# Exploring a minibinder against a plasmid stabilization protein

Our target is a plasmid stabilization protein from the Bacteroidota/Chlorobiota group.

Target sequence: MKIQLTKTFIDRLNKLVDFIAEDKPTTARKFKVDILNRINKLNKMYYRNRKSIHFNDDNIRELIFKGFKIIYKVYLKEKKIVIFAILKYEENVS

Starting binder: MSLIEQYYDALKKFKETAAADIPDKVKEELLDKYQFLMLQLVLPIQHEIDGGGDEYDLGAAMKTRQKLAKVKKPEEKIKILEEAIAELEAQQ

Folding the sequences together gives this model.
């Protein structure tokens, strides 16, 4: 499976990283690396995360990582996964 | 400065830092910084080679990251980082 990131996702991730880096540059680099490593695991486990409640599409999935919701779509025919959103995840009991 | 030129600049600084007579903690921090800069550049370089567009392919960046994670010596990291940029340039 090919993993692709949209420009919107990259821009939001970079803004989060830049915010952390103002005081903690090493922590910010580790955060970006950890996010991308978690996303790369989707290459083999892309349906194990929950369906997105924000979309009426079973191929749109959410993964929760380090207080963020990362939203992606699986394109089985094209053998690719597109990561298109990252949102701050509030810890609410569903 | 082009993205490829920025990569080679960071690679040069990585090599200079690895050879420098400076405290180990300062050396490790600078090496991590330059390695991170080069890894950050792989994604947009691949995107330019792919002709632009909305989607950025993560493959080359993660392949390079995974190789770097398996080695600790700066000399071995340099070979991996040189191979990464050479593979990107070969696609042009």
């Amino acid at each position: 499976m090919k993993i692709q990131l949209t420009k919107t996702f990259i821009d939001r991730l970079n803004k989060l990283v830049d915010f952390i880096a103002e005081d903690k540059p090493t922590t910010a680099r580790k955060f970006k690396v950890d996010i991308l490593n978690r996303i790369n695991k989707l290459n083999k486990m892309y349906y194990r995360n929950r369906k997105s409640i924000h979309f009426n599409d079973d191929n749109i999935r959410e993964l929760i990582f380090k207080g963020f919701k990362i939203i992606y779509k699986v394109y089985l025919k094209e053998k690719k996964i597109v990561i298109f959103a990252i949102l701050k995840y509030e810890e609410n009991v569903s | 400065m082009s993205l490829i030129e920025q990569y080679y600049d960071a690679l040069k600084k990585f090599k200079e830092t690895a050879a420098a007579d400076i405290p180990d903690k300062v050396k490790e921090e600078l090496l991590d910084k330059y390695q991170f800069l080069m890894l950050q550049l792989v994604l947009p370089i691949q995107h330019e080679i792919d002709g632009g567009g909305d989607e950025y392919d993560l493959g080359a960046a993660m392949k390079t990251r995974q190789k770097l994670a398996k080695v600790k010596k700066p000399e071995e990291k340099i070979k991996i980082l040189e191979e990464a940029i050479a593979e990107l340039e070969a696609q042009q």

Every structure and binding outcome here is computed; nothing is measured.

## 1. D57F

We begin on the binder's short strand, where Asp57 forms a salt bridge with target Lys2. With phenylalanine there, predicted affinity falls sharply. The variant has no reliable docked position, possibly because an aromatic ring cannot replace the charge pairing. The starting binder remains our reference, the best design so far.

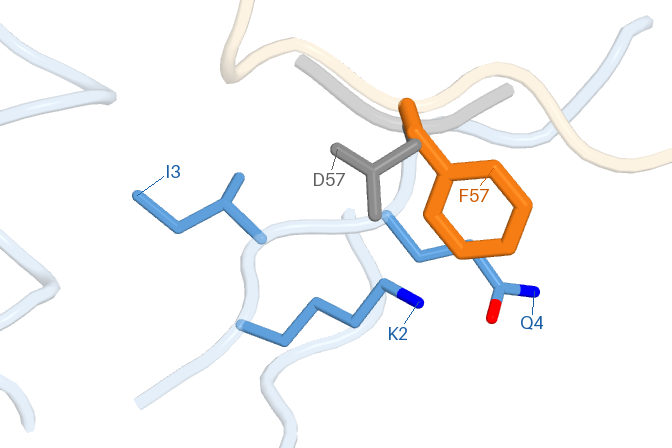
D57F beside target Lys2, with the old side chain gray, the new one orange and target residues blue. Here and below, any dashes link polar atoms that lie close in one sampled model; the text counts only contacts that most of the models share.

## 2. E29Q and Y56R

Binder Glu29, in helix 2, has no lasting target contact, while the strand's Tyr56 pairs backbones with target Leu5 and rests against Lys7 and Ile10. Predicted binding is greatly reduced, and the binding mode becomes uncertain. Arginine may repel target Lys7, though we cannot separate the two mutations.

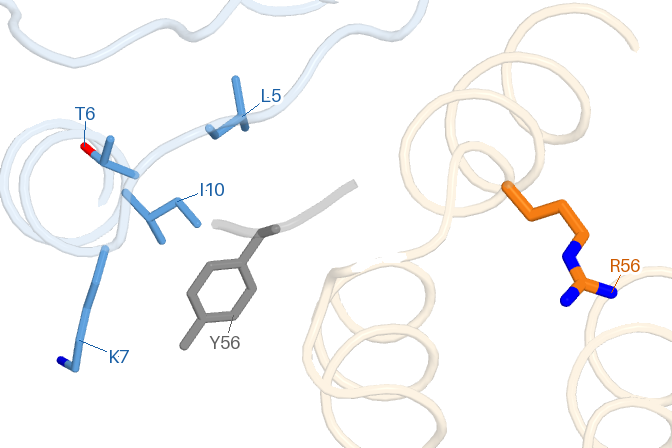
Y56R near target Leu5, Lys7 and Ile10, with the variant overlaid on the earlier design's pose.

## 3. D54T

In the binder's loop, Asp54 shares a backbone hydrogen bond with target Lys7. Threonine is predicted to be roughly neutral. The bond survives, presumably because it needs no side-chain atoms, and we keep the reference.

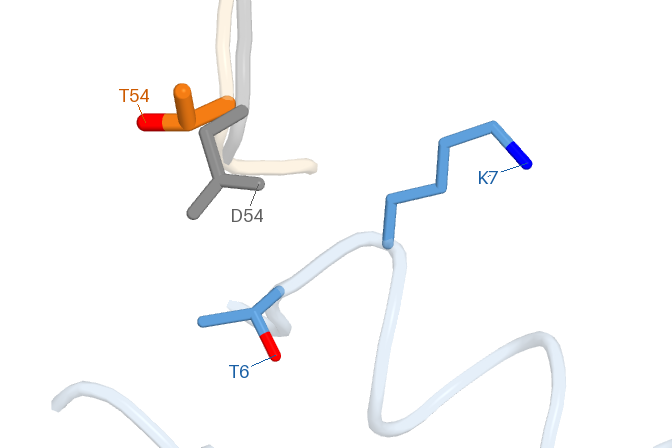
D54T beside target Thr6 and Lys7.

## 4. Q40D

Now to helix 2, where binder Gln40 hydrogen-bonds to target Lys32. With aspartate, predicted affinity rises sharply. The contact becomes a salt bridge, and pairing opposite charges likely explains the gain. This variant is our new reference.

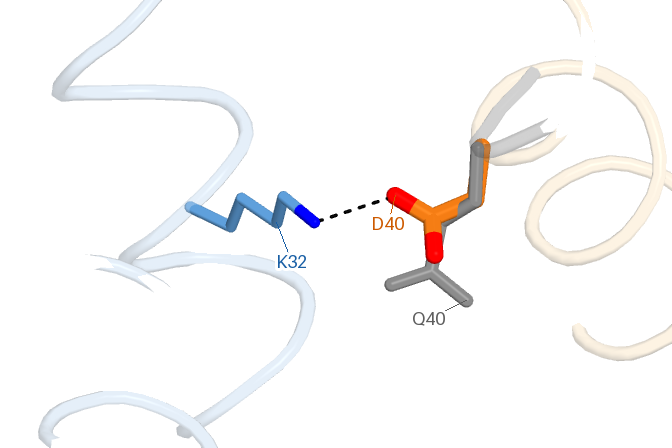
Q40D beside target Lys32.

## 5. E55Y and Y56T

On the strand, binder Glu55 lies against target Gln4 and Val82 and forms a salt bridge with Lys80; its neighbor Tyr56 covers target Lys7 and Ile10. These mutations are predicted to be strongly deleterious.

Tyr55 adds contact with target Thr6 but forfeits the salt bridge. Thr56 keeps only its backbone bond, and binder Leu43 shifts from target Ile10 to Leu5. Uncovering Ile10 may contribute to the loss.

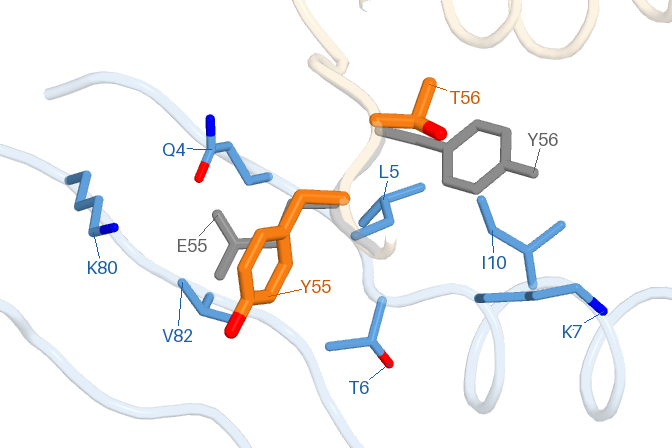
E55Y and Y56T among target Gln4, Lys7, Ile10, Lys80 and Val82.

## 6. D40Q and E55W

Binder Asp40 and Glu55 pair with target Lys32 and Lys80, respectively. When both change, predicted binding is greatly reduced. Gln40 returns to a hydrogen bond, and Trp55 lies against target Gln4, Thr6 and Val82, leaving neither salt bridge. Undoing Q40D probably matters, so tryptophan's own effect is unclear.

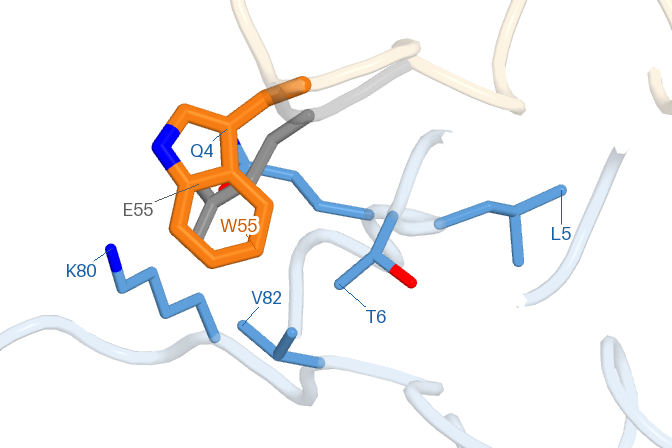
E55W near target Gln4, Thr6, Lys80 and Val82.

## 7. Y56N

Here we change only Tyr56, the binder's ring against target Lys7 and Ile10. Predicted affinity falls steeply. Asparagine keeps the backbone pairing, adds a hydrogen bond to the target's Leu5 backbone and still meets Ile10, but leaves Lys7. The ring's broad packing seems worth more than an extra hydrogen bond.

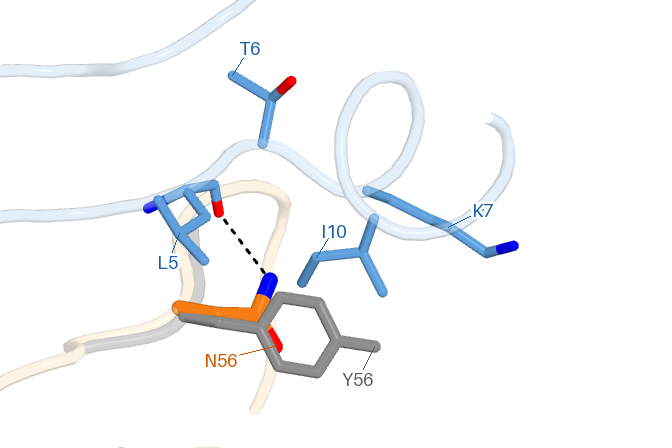
Y56N beside target Leu5, Lys7 and Ile10.

## 8. F36K and D40W

Back on helix 2, binder Phe36 sits against target Arg29 and Val33, a turn from the bridge between Asp40 and target Lys32. This variant is predicted to be strongly deleterious.

Both new side chains reach the same partners, but the salt bridge disappears. Binder Leu43 and Met62 lose target Ile10 and Asn37, respectively, while binder Arg65 picks up Asn37. Removing an acid and adding a lysine probably suits this positive patch poorly.

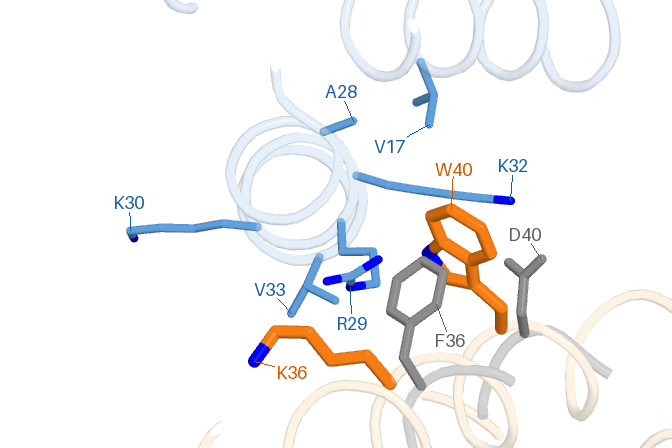
F36K and D40W facing target Arg29, Lys32 and Val33.

## 9. Q6K and E55I

Binder Gln6, in helix 1, has no persistent partner on the target; Glu55 meets target Gln4, Lys80 and Val82. Predicted binding is improved, and both mutations enter the reference.

Lys6 gains no lasting contact, and Ile55 retains only target Gln4, so the contacts don't explain the gain. Isoleucine's preference for strands might help, but neither mutation is tested alone.

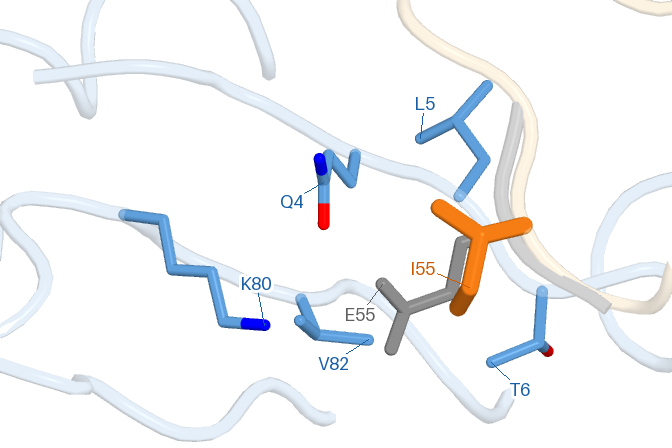
E55I near target Gln4, Lys80 and Val82.

## 10. G53N and Q66N

The binder's loop residue Gly53 has no regular target contact, and Gln66, in helix 3, grazes target Asn40. Predicted affinity falls. Neither asparagine engages the target steadily, and binder Leu43, Met62 and Arg65 lose target Ile10, Leu36 and Val33, respectively. Perhaps the loop needs glycine's flexibility to seat the binder.

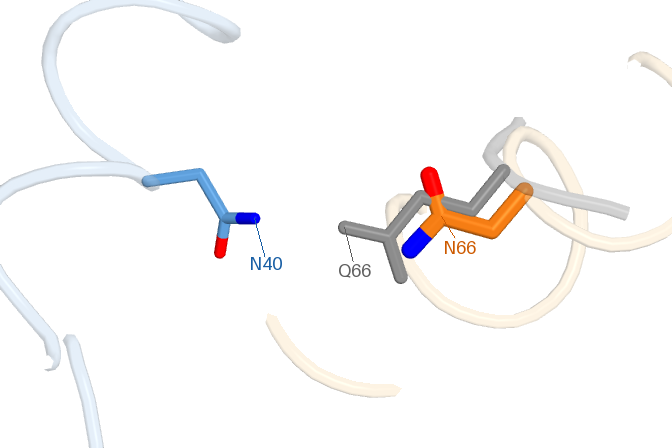
Q66N near target Asn40.

## 11. L43Q

Leu43, in the binder's helix 2, nestles against target Ile10. With glutamine, predicted binding is greatly reduced. The new side chain only skims target Leu5 and Ile10, and helix 3 loses contacts with target Val33 and Asn37. A polar amide seems ill suited to this hydrophobic spot.

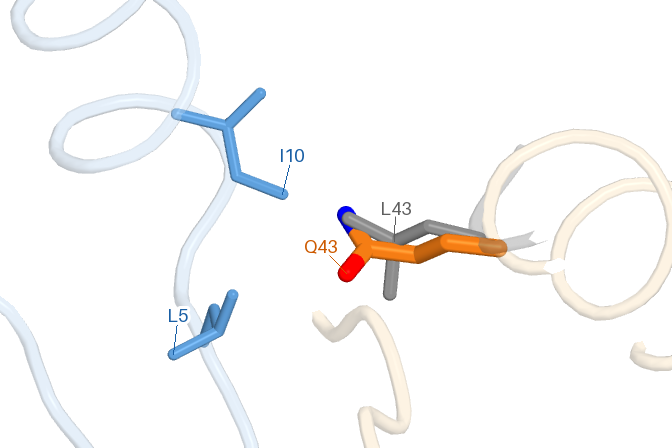
L43Q beside target Leu5 and Ile10.

## 12. L43Q and D54S

Again we replace the leucine facing target Ile10, this time along with binder Asp54, the backbone partner of target Lys7. Predicted affinity falls sharply, and no dependable arrangement of the complex emerges. L43Q alone could account for a large loss, so we learn little about serine.

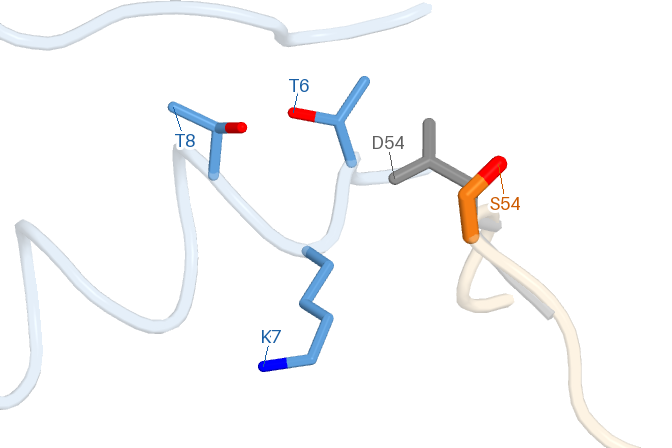
D54S near target Thr6, Lys7 and Thr8.

## 13. R65T and Q66L

In helix 3, binder Arg65 leans on target Val33, and Gln66 brushes target Asn40. Together, the mutations are predicted to be about neutral, so the reference stands. Thr65 and Leu66 only just reach target Asn37 and Asn40, while binder Phe36 gains target Lys32. Arginine appears dispensable, though opposing effects could cancel.

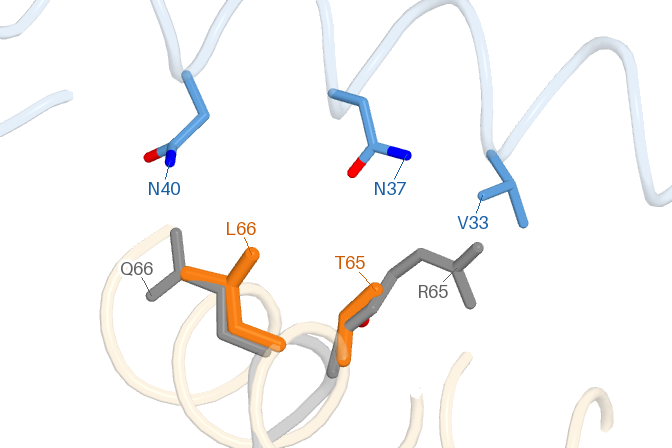
R65T and Q66L facing target Val33, Asn37 and Asn40.

## 14. D57E and M62F

In the current reference, Asp57 lightly contacts target Lys2, Ile3 and Gln4, while Met62, in helix 3, spans target Leu36, Asn37 and Asn40. Predicted binding is much reduced. Glu57 hydrogen-bonds to target Gln4, but Phe62 keeps only target Asn40. A rigid ring may follow the target's helix less well than flexible methionine, although either mutation could be responsible.

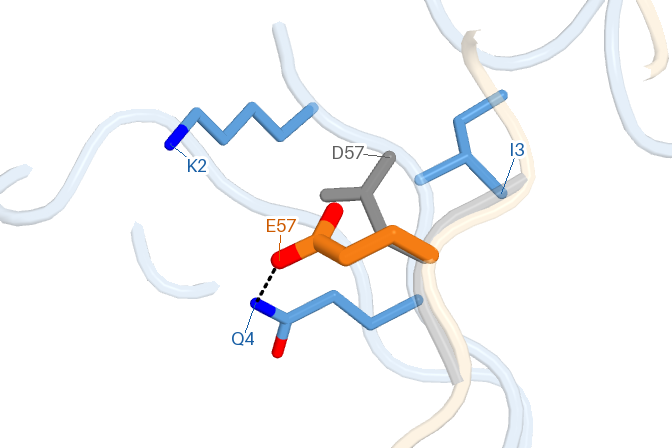
D57E beside target Lys2, Ile3 and Gln4.

## 15. D54M

We return to binder Asp54 and its backbone bond with target Lys7. Methionine is predicted to be deleterious. It keeps the bond and even adds packing against that lysine, so contacts offer no explanation. Since threonine is tolerated, this loop may prefer short, polar side chains.

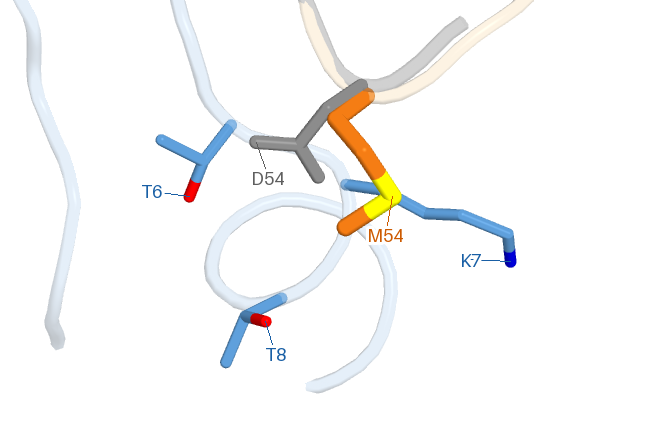
D54M beside target Thr6, Lys7 and Thr8.

## 16. L58H and M62F

Binder Leu58 opens helix 3, meeting target Ile3 through both backbone and side chain; Met62 lies across target Leu36, Asn37 and Asn40. Predicted affinity falls steeply.

His58 retains target Ile3, reaches Leu5 and hydrogen-bonds to Asn40. Phe62 again holds only target Asn40, and binder Arg65 loses target Val33. We may suspect M62F, but burying a polar histidine could also be costly.

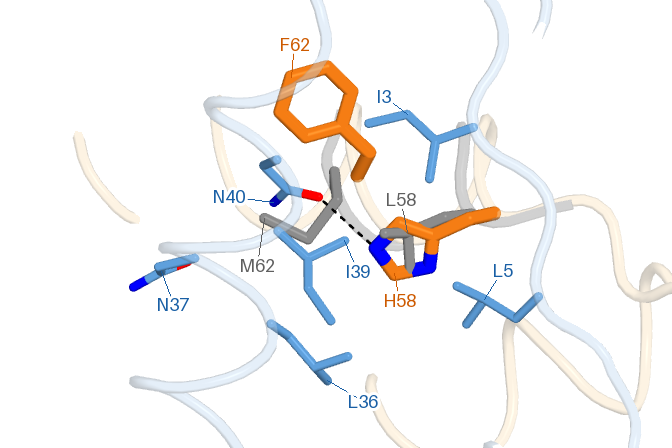
L58H and M62F among target Ile3, Leu5, Leu36, Asn37 and Asn40.

## 17. R65Q

Now we change only binder Arg65, which rests on target Val33. Predicted binding is improved, making this our new reference. Glutamine keeps the same contact, so the cause probably lies elsewhere, perhaps in shedding positive charge near a lysine-rich target. Variant 13 sheds that charge without a gain, but it also loses the Val33 contact and changes Gln66.

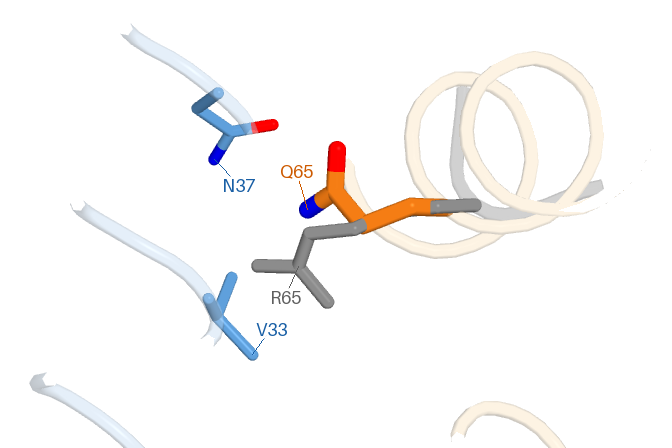
R65Q beside target Val33 and Asn37.

## 18. L58Y

In this reference, binder Leu58 pairs backbones with target Ile3 and tucks against Ile3 and Leu5. With tyrosine, predicted affinity falls.

Tyr58 keeps those contacts and reaches target Leu36, Ile39 and Asn40, hydrogen-bonding to Asn40 and the Leu36 backbone. Meanwhile, binder Asp57 loses target Lys2, and binder Met62 loses target Leu36. The larger ring may win its contacts by displacing its neighbors.

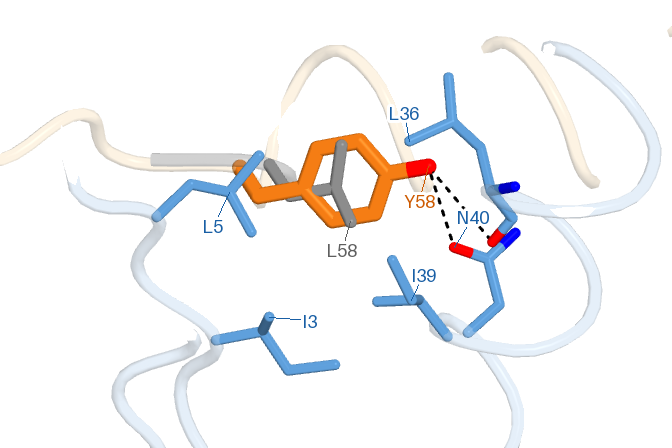
L58Y among target Ile3, Leu5, Leu36, Ile39 and Asn40.

## What this target wants

The best design is variant 17, which carries Q6K, Q40D, E55I and R65Q. Its predicted binding is greatly improved over the start, and its interface is modelled with confidence.

Final binder: MSLIEKYYDALKKFKETAAADIPDKVKEELLDKYQFLMLDLVLPIQHEIDGGGDIYDLGAAMKTQQKLAKVKKPEEKIKILEEAIAELEAQQ

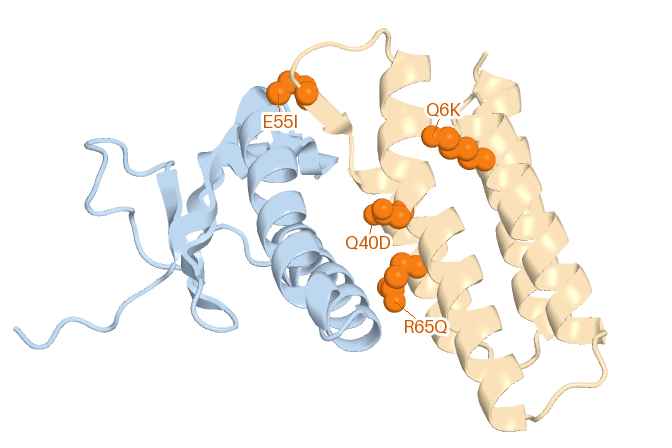
The final complex, with the target pale blue, the binder pale orange and side chains that differ from the start as orange spheres.

The predictions favor a binder whose backbone at positions 54, 56 and 58 pairs with target Lys7, Leu5 and Ile3. Around that pairing, they favor well-fitted hydrophobic side chains: Tyr56 on target Lys7 and Ile10, Leu43 on target Ile10, and Leu58 on target Ile3 and Leu5. Binder Phe36 and Met62 also look worth keeping against the target's helix, though neither is changed alone.

They also favor answering the target's positive charge, above all with Asp40 opposite target Lys32. Binder Asp57 sits by target Lys2, and in the final model the unchanged Asp32 forms a salt bridge with target Arg29. Neutral glutamine is preferred to arginine at binder position 65, a short polar residue suits 54, and 55 accepts isoleucine, at least alongside Q6K.

Finally, the predictions argue against a polar residue at 43, losing the ring at 56, and bulky rings at 57, 58 and probably 62. Extra contacts alone do not ensure better predicted binding.